# Designing a minibinder for a polyhydroxyalkanoic acid system protein

The target was the polyhydroxyalkanoic acid system protein from Methylobacterium.

Target sequence: MAKQIVITVPHSLATEEVRRRLDRHTDWAKRRLEKDNIKIAIEDWHGNARGFAARALGQNVSGSLDIGEDALRLTAALPLTLGLFSPVLEAAARHYAAELLA

Starting binder: NEEEEKFEELMERLSELAEEFAEKLEEGKVEDAIELLEEMLELIEDFMEEMPDIDVDVKKYLLGISYMFRFSYELLKPD

In silico complex, binder last:
Amino acid sequence: MAKQIVITVPHSLATEEVRRRLDRHTDWAKRRLEKDNIKIAIEDWHGNARGFAARALGQNVSGSLDIGEDALRLTAALPLTLGLFSPVLEAAARHYAAELLA
Amino acid sequence: NEEEEKFEELMERLSELAEEFAEKLEEGKVEDAIELLEEMLELIEDFMEEMPDIDVDVKKYLLGISYMFRFSYELLKPD
């Protein structure tokens, strides 16, 4: 069982620019997570959508990014046990995405 | 028992800090939010150090929460 979070962040960029920014930050994020022994897999782009998965301590997080014309949507599935504090991650991710797309 | 009572105190404190964290981000006070995350991480670390023999399922739970908080911290902290 998993808790699903959905974050929608508006943007006024070309979808190609959003994709470019996401690619740069994906490389950065992957390096940081690997330093903490978190395994992350990031799928190739399929149109303007891309899936991801992370694994640590036998727990999995998976999700997808969807670039719309006017908004970025992030969906993620977290282990249910983390659900009590998932609002912390949601708030941080929303802030990060808003800064990225500013 | 004493371990359960301290675990409940930890959960209550973390919940209070999580609410403050969300408020600070809504106010645009990112540095304050980062400090709250640091406090949350320290509380978990201190709890596990104080209770090294705690049940393995509880330890896994706290480590999972800690990873989630650290990722959140990295999202907020600039390079």
């Amino acid at each position: 069982m998993a808790k699903q979070i959905v974050i929608t962040v508006p943007h006024s960029l070309a979808t190609e620019e959003v994709r470019r920014r996401l690619d740069r930050h994906t490389d950065w994020a992957k390096r940081r997570l690997e330093k903490d022994n978190i395994k992350i897999a990031i799928e190739d782009w399929h149109g303007n959508a891309r899936g991801f998965a992370a694994r640590a301590l036998g727990q999995n997080v998976s999700g997808s990014l969807d670039i719309g014309e006017d908004a970025l949507r992030l969906t993620a599935a977290l282990p249910l046990t983390l659900g009590l504090f998932s609002p912390v991650l949601e708030a941080a991710a929303r802030h990060y995405a808003a800064e990225l797309l500013a | 028992n004493e371990e359960e009572e301290k675990f409940e105190e930890l959960m209550e404190r973390l919940s209070e800090l999580a609410e403050e964290f969300a408020e600070k981000l809504e106010e645009g006070k990112v540095e304050d939010a980062i400090e709250l995350l640091e406090e949350m991480l320290e509380l978990i670390e201190d709890f596990m150090e104080e209770m090294p023999d705690i049940d393995v399922d509880v330890k896994k739970y706290l480590l999972g929460i800690s990873y989630m908080f650290r990722f959140s911290y990295e999202l907020l902290k600039p390079d």

All structures and binding effects described here came from a prediction model, not from laboratory measurement.

## 1. L14F

Replacing Leu14 with phenylalanine decreased predicted affinity. Both side chains reached from the binder's first helix to the target's Phe85, so the ring found no new partner and may simply have been too bulky. The starting design remained the parent, meaning the best design so far and the basis of the next variant.

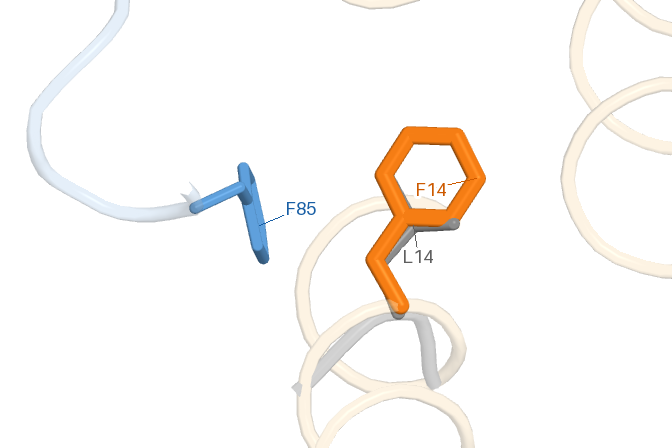
L14F beside Phe85, with the old side chain in gray, the new one in orange and the target in blue. Dashes in these pictures mark polar contacts in a single prediction; a bond that most other predictions lack is treated as absent in the text.

## 2. E74D/D79N

This variant outperformed the parent in silico. On the binder's third helix, Asp74 kept the salt bridge that glutamate had made with the target's Arg32 and also touched Trp28. Nearby, the binder's Phe71 gained the target's Trp28 and Ala29, suggesting that the shorter acid let the helices sit closer. Position 79, in a loop, had no lasting contact before or after, though its contribution was not isolated. Both replacements were carried forward.

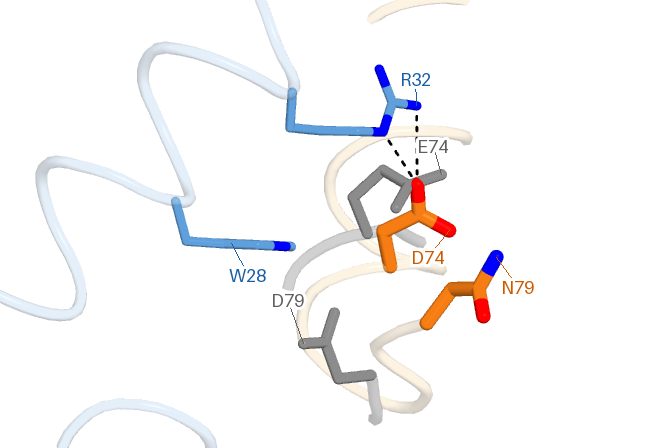
E74D/D79N, shown with the target's Trp28 and Arg32.

## 3. M68V/D74E

Predicted affinity fell sharply with M68V/D74E. The binder's Met68 had stretched across the target's Phe85, Ser86 and Leu89, whereas the short, branched valine met only Leu82. Restoring Glu74 preserved the salt bridge to Arg32, but binder residues 71 and 74 both lost the target's Trp28. Either replacement could have loosened the fit, and neither was kept.

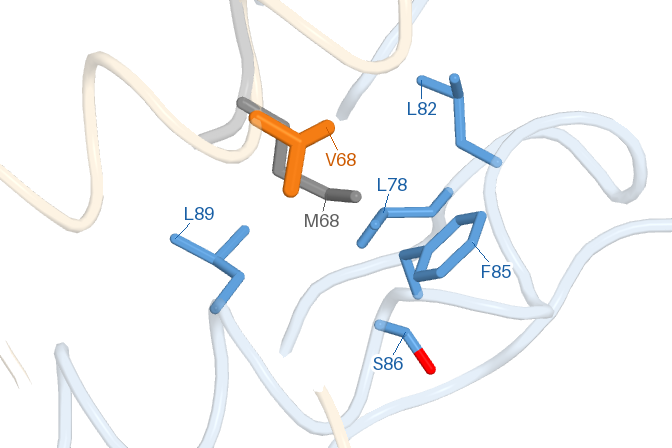
M68V among the target's Leu78, Leu82, Phe85, Ser86 and Leu89.

## 4. D74E/L75K

The D74E/L75K variant underperformed the parent in silico by a wide margin. The binder's Leu75 had nestled among the target's Trp28, Ala92, Ala93 and Tyr96, and lysine retained only Tyr96. A charge is probably unwelcome in so hydrophobic a spot. However, Glu74 again coincided with the binder's Phe71 losing Trp28 and Ala29, so lysine cannot take all the blame. The parent was retained.

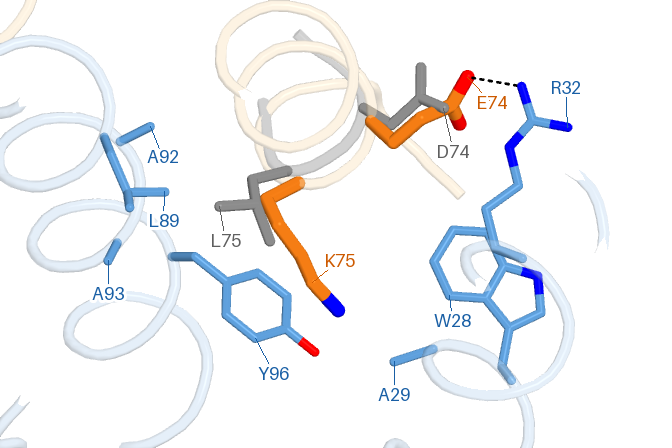
D74E/L75K, with target residues including Trp28, Arg32, Ala92, Ala93 and Tyr96.

## 5. L63I

L63I left predicted affinity essentially unchanged. In the binder's third helix, leucine had only grazed the target's Leu57, and isoleucine met it more fully. That peripheral contact apparently mattered little, and Leu63 stayed.

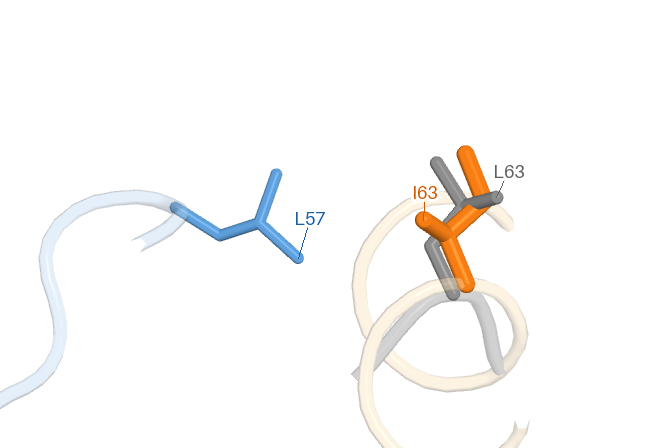
L63I next to the target's Leu57.

## 6. Y61H/F71Q

A large decrease in predicted affinity followed Y61H/F71Q. Histidine rested against the target's Thr81, as tyrosine had. The bigger change was at binder position 71, where phenylalanine had covered the target's Trp28, Ala29, Arg32, Leu33 and Leu89. Glutamine kept only Leu33, adding Ile38 and a hydrogen bond to Asp36. That was probably poor compensation for a buried ring, although the replacements were not tested separately. Both were dropped.

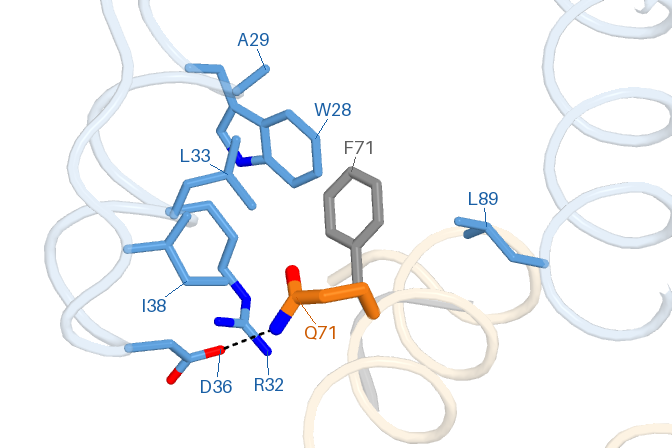
F71Q with the target's Trp28, Ala29, Arg32, Leu33, Asp36, Ile38 and Leu89.

## 7. F21M/L25V

Predicted affinity increased with this pair of replacements in the binder's first helix. Met21 took over phenylalanine's contact with the target's Val88, while Val25 kept Ala91 and added His95. The binder's Tyr61 also gained a hydrogen bond to the backbone of the target's Thr81. Slimmer hydrophobic side chains may have let the binder settle more snugly, though neither replacement can be credited alone. This variant became the parent.

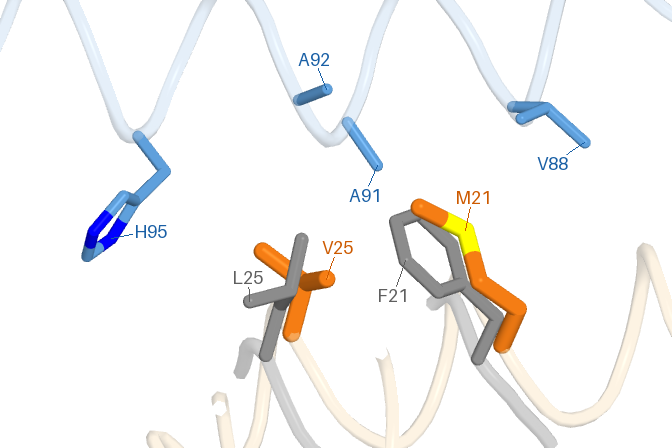
F21M/L25V facing the target's Val88, Ala91, Ala92 and His95.

## 8. Y67V/M68N

In silico, Y67V/M68N fell far short of the parent. Val67 gave up the target's Asp36 but kept Leu57 and reached Ile38 and Ala56. Asn68 hydrogen-bonded to the backbone of the target's Phe85 and touched Leu82, yet lost methionine's side-chain packing with Phe85 and Leu89. As with M68V, a shorter residue left that hydrophobic surface poorly covered, a plausible but unisolated cause. The parent stood.

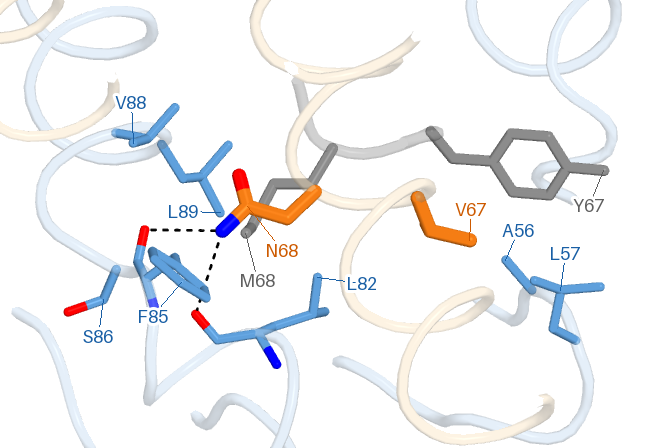
Y67V/M68N, with target residues including Ala56, Leu57, Leu82, Phe85 and Leu89.

## 9. L37A/R70S

This variant greatly underperformed in silico and was discarded. In the parent, Leu37 of the second helix had lightly brushed the target's Val88, while Arg70 formed a salt bridge with the target's Asp36 despite lying near the positive Arg32. The model could not place the variant reliably, so its contacts offered no explanation. Losing the bridge may have hurt, or alanine may have weakened the binder's own core.

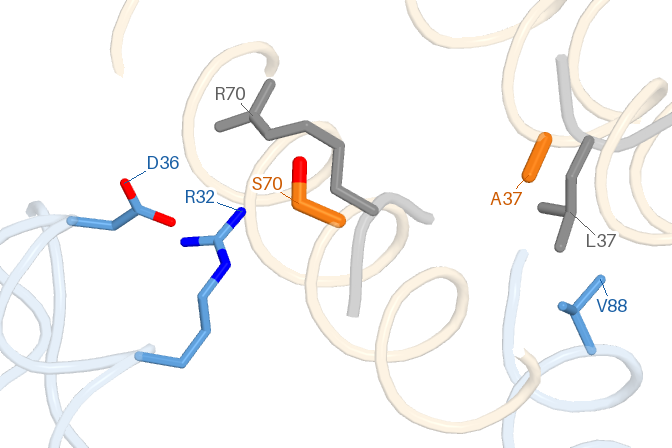
L37A/R70S, shown with the target's Arg32, Asp36 and Val88.

## 10. S72T

With S72T, predicted affinity decreased. The binder's serine had just skimmed the target's Val88, Leu89 and Ala92. Threonine pressed against Val88 and Ala92, while the binder's Leu75 lost the target's Ala93. The added methyl group may have acted as a wedge where the helices approach closely, and Ser72 was kept.

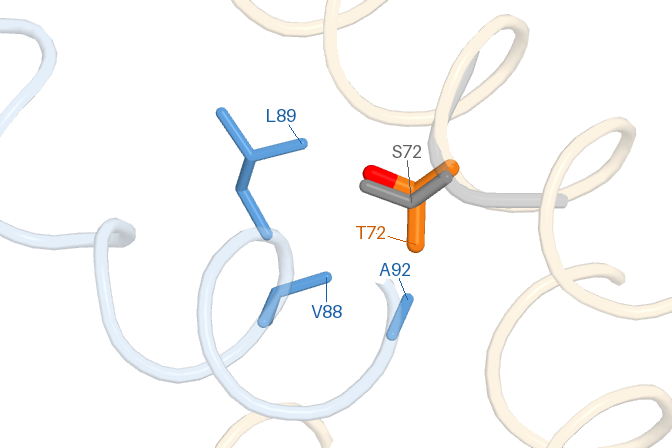
S72T opposite the target's Val88, Leu89 and Ala92.

## 11. Y67H

Histidine at binder position 67 performed about as well as tyrosine in silico. The smaller ring stayed against the target's Asp36 and let go of Leu57, suggesting that this loop contact was dispensable. The parent kept Tyr67.

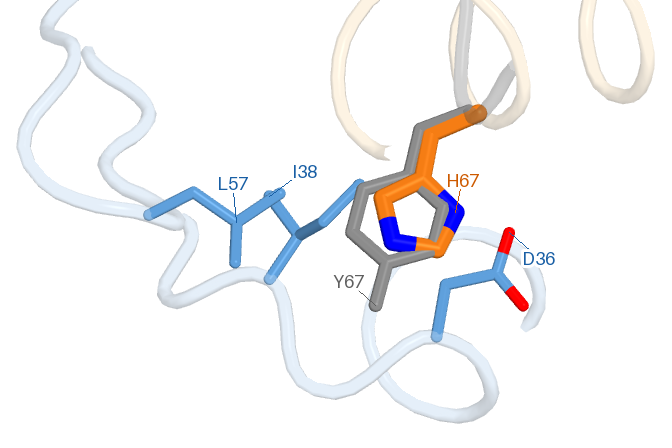
Y67H near the target's Asp36, Ile38 and Leu57.

## 12. Y61D

Y61D raised predicted affinity. Aspartate still touched the target's Thr81, but exchanged tyrosine's hydrogen bond to that residue's backbone for one to Gln59, on a target strand. Elsewhere, the binder's Ala22, Leu37 and Met68 gained the target's Pro87, Val88 and Leu82, respectively. A short hydrogen-bond acceptor seemed to suit this polar spot and allow closer packing beyond it. Asp61 joined the parent.

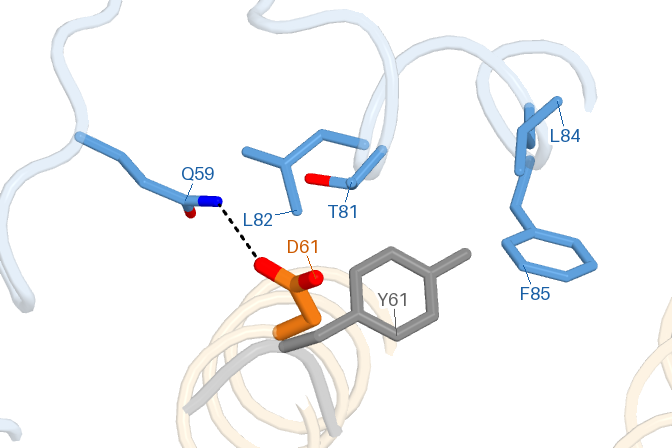
Y61D with the target's Gln59, Thr81, Leu82, Leu84 and Phe85.

## 13. F69Y

The F69Y variant underperformed the parent in silico. Both rings lay against the target's Phe85 and Val88, and the binder's Met40 even gained Val88, so the contacts did not explain the decline. Burying a hydroxyl group in hydrophobic surroundings may have carried a cost. Phe69 stayed.

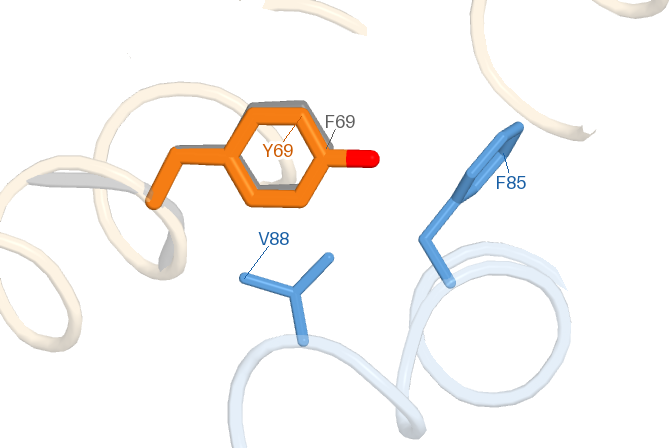
F69Y against the target's Phe85 and Val88.

## 14. I65L/Y67K

Predicted affinity held roughly steady with I65L/Y67K. Leu65 kept the target's Phe85 and added Leu82. Lys67 formed a salt bridge and a backbone hydrogen bond with the target's Asp36, still touching Ile38 and Leu57. Meanwhile, the binder's Ala22 and Leu37 lost their target contacts. Gains and losses may have cancelled, and exposed salt bridges often add little. Neither replacement was adopted.

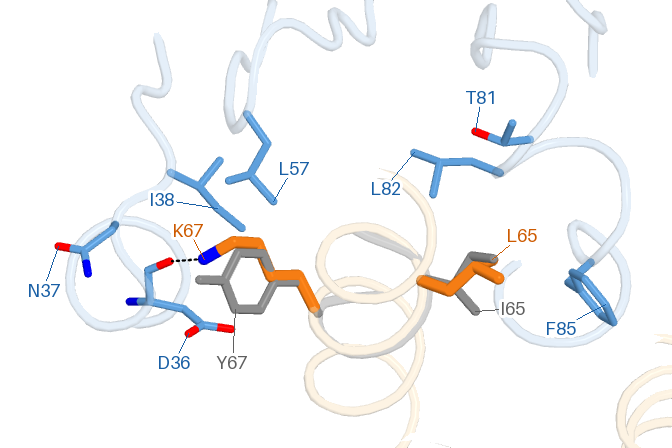
I65L/Y67K, with target residues including Asp36, Ile38, Leu57, Leu82 and Phe85.

## 15. V30I/Y67H

This variant was about level with the parent in silico. In the binder's second helix, Ile30 firmed up valine's marginal contact with the target's His95. His67 hydrogen-bonded to the target's Asp36 and kept Ile38, but again lost Leu57. These adjustments at the rim seemed to matter little, and the parent was unchanged.

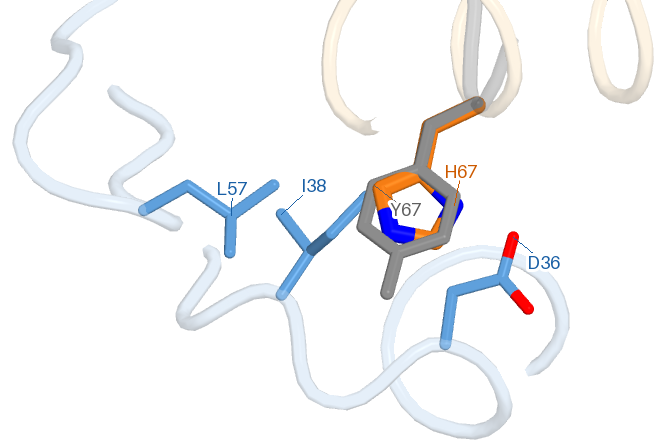
Y67H alongside the target's Asp36, Ile38 and Leu57.

## 16. D61Y/F71W

D61Y/F71W lowered predicted affinity. Tryptophan met the same target residues as phenylalanine: Trp28, Ala29, Arg32 and Leu33. Returning to Tyr61 traded the hydrogen bond with the target's Gln59 for the earlier one with Thr81, and the contacts gained in variant 12 disappeared. That reversal could account for the decrease, leaving the effect of tryptophan uncertain. Both replacements were set aside.

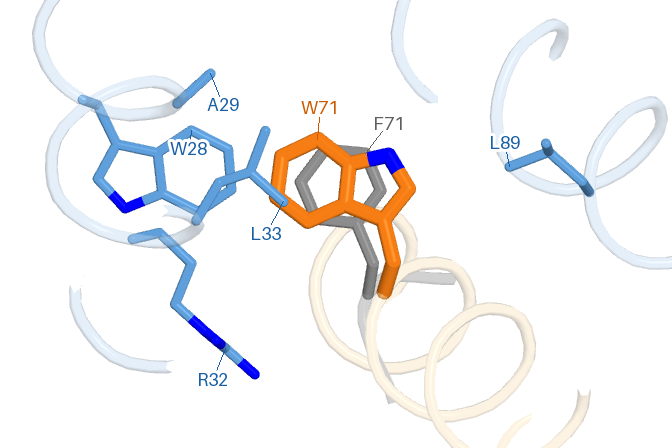
F71W with the target's Trp28, Ala29, Arg32, Leu33 and Leu89.

## 17. I65L/Y67L

No clear change in predicted affinity came from I65L/Y67L. Leu65 again added the target's Leu82, while Leu67 touched Asp36 and Ile38 but not Leu57. The binder's Arg70 lost its salt bridge to Asp36 without an evident penalty, which suggests that this bridge alone did not explain variant 9. The parent was kept.

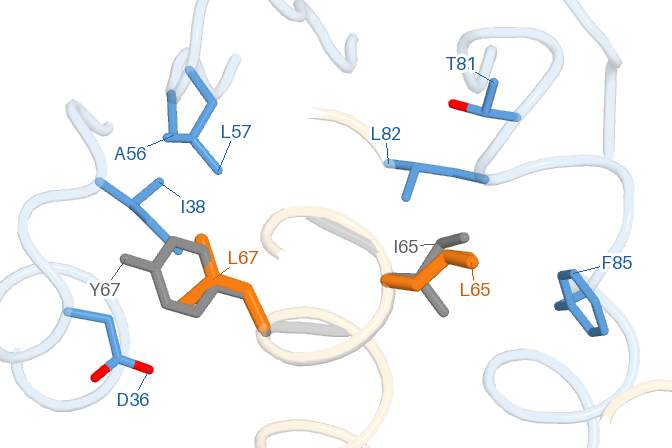
I65L/Y67L, with target residues including Asp36, Ile38, Leu57, Leu82 and Phe85.

## What this target wants from a binder

The best design overall was variant 12, carrying F21M/L25V/Y61D/E74D/D79N. It far outperformed the starting design in silico, and its interface was modelled with confidence.

Final binder: NEEEEKFEELMERLSELAEEMAEKVEEGKVEDAIELLEEMLELIEDFMEEMPDIDVDVKKDLLGISYMFRFSYDLLKPN

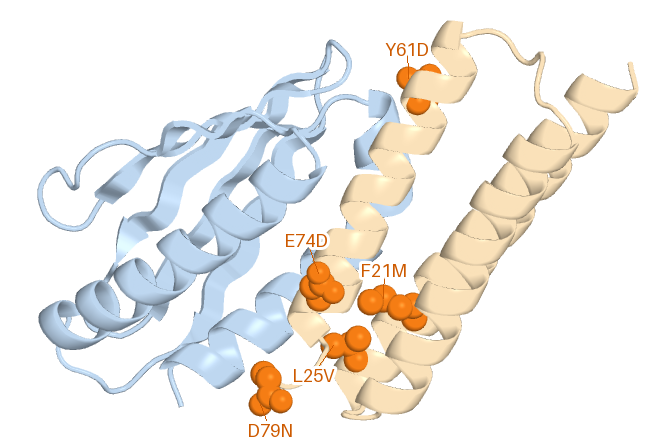
The final complex, with the target in pale blue, the binder in pale orange and the side chains that differ from the start as orange spheres.

The predictions favored a hydrophobic interface carried mainly by the binder's third helix. Met68 offered a long, flexible side chain to the target's Leu82, Phe85 and Leu89, and Phe69 a plain aromatic ring to Phe85 and Val88. Phe71 covered the target's Trp28, Ala29, Arg32 and Leu33, while Leu75 filled the space by Trp28, Ala92, Ala93 and Tyr96. Variants with shorter or more polar residues at 68, 71 or 75 fared much worse, although each carried a second replacement.

Around that core, the predictions favored compact side chains: Asp61 for the target's Gln59, Asp74 for Arg32, and the pair Met21 and Val25 over Val88, Ala91 and His95. Binder position 67 accepted tyrosine, histidine, lysine or leucine, and conservative replacements at 30, 63 and 65 made little apparent difference.

The modelling argued against extra bulk at binder positions 14 and 72, a hydroxyl on the ring at 69, and trimming Leu37 and Arg70 together. New hydrogen bonds did not rescue variants that gave up hydrophobic packing in the core.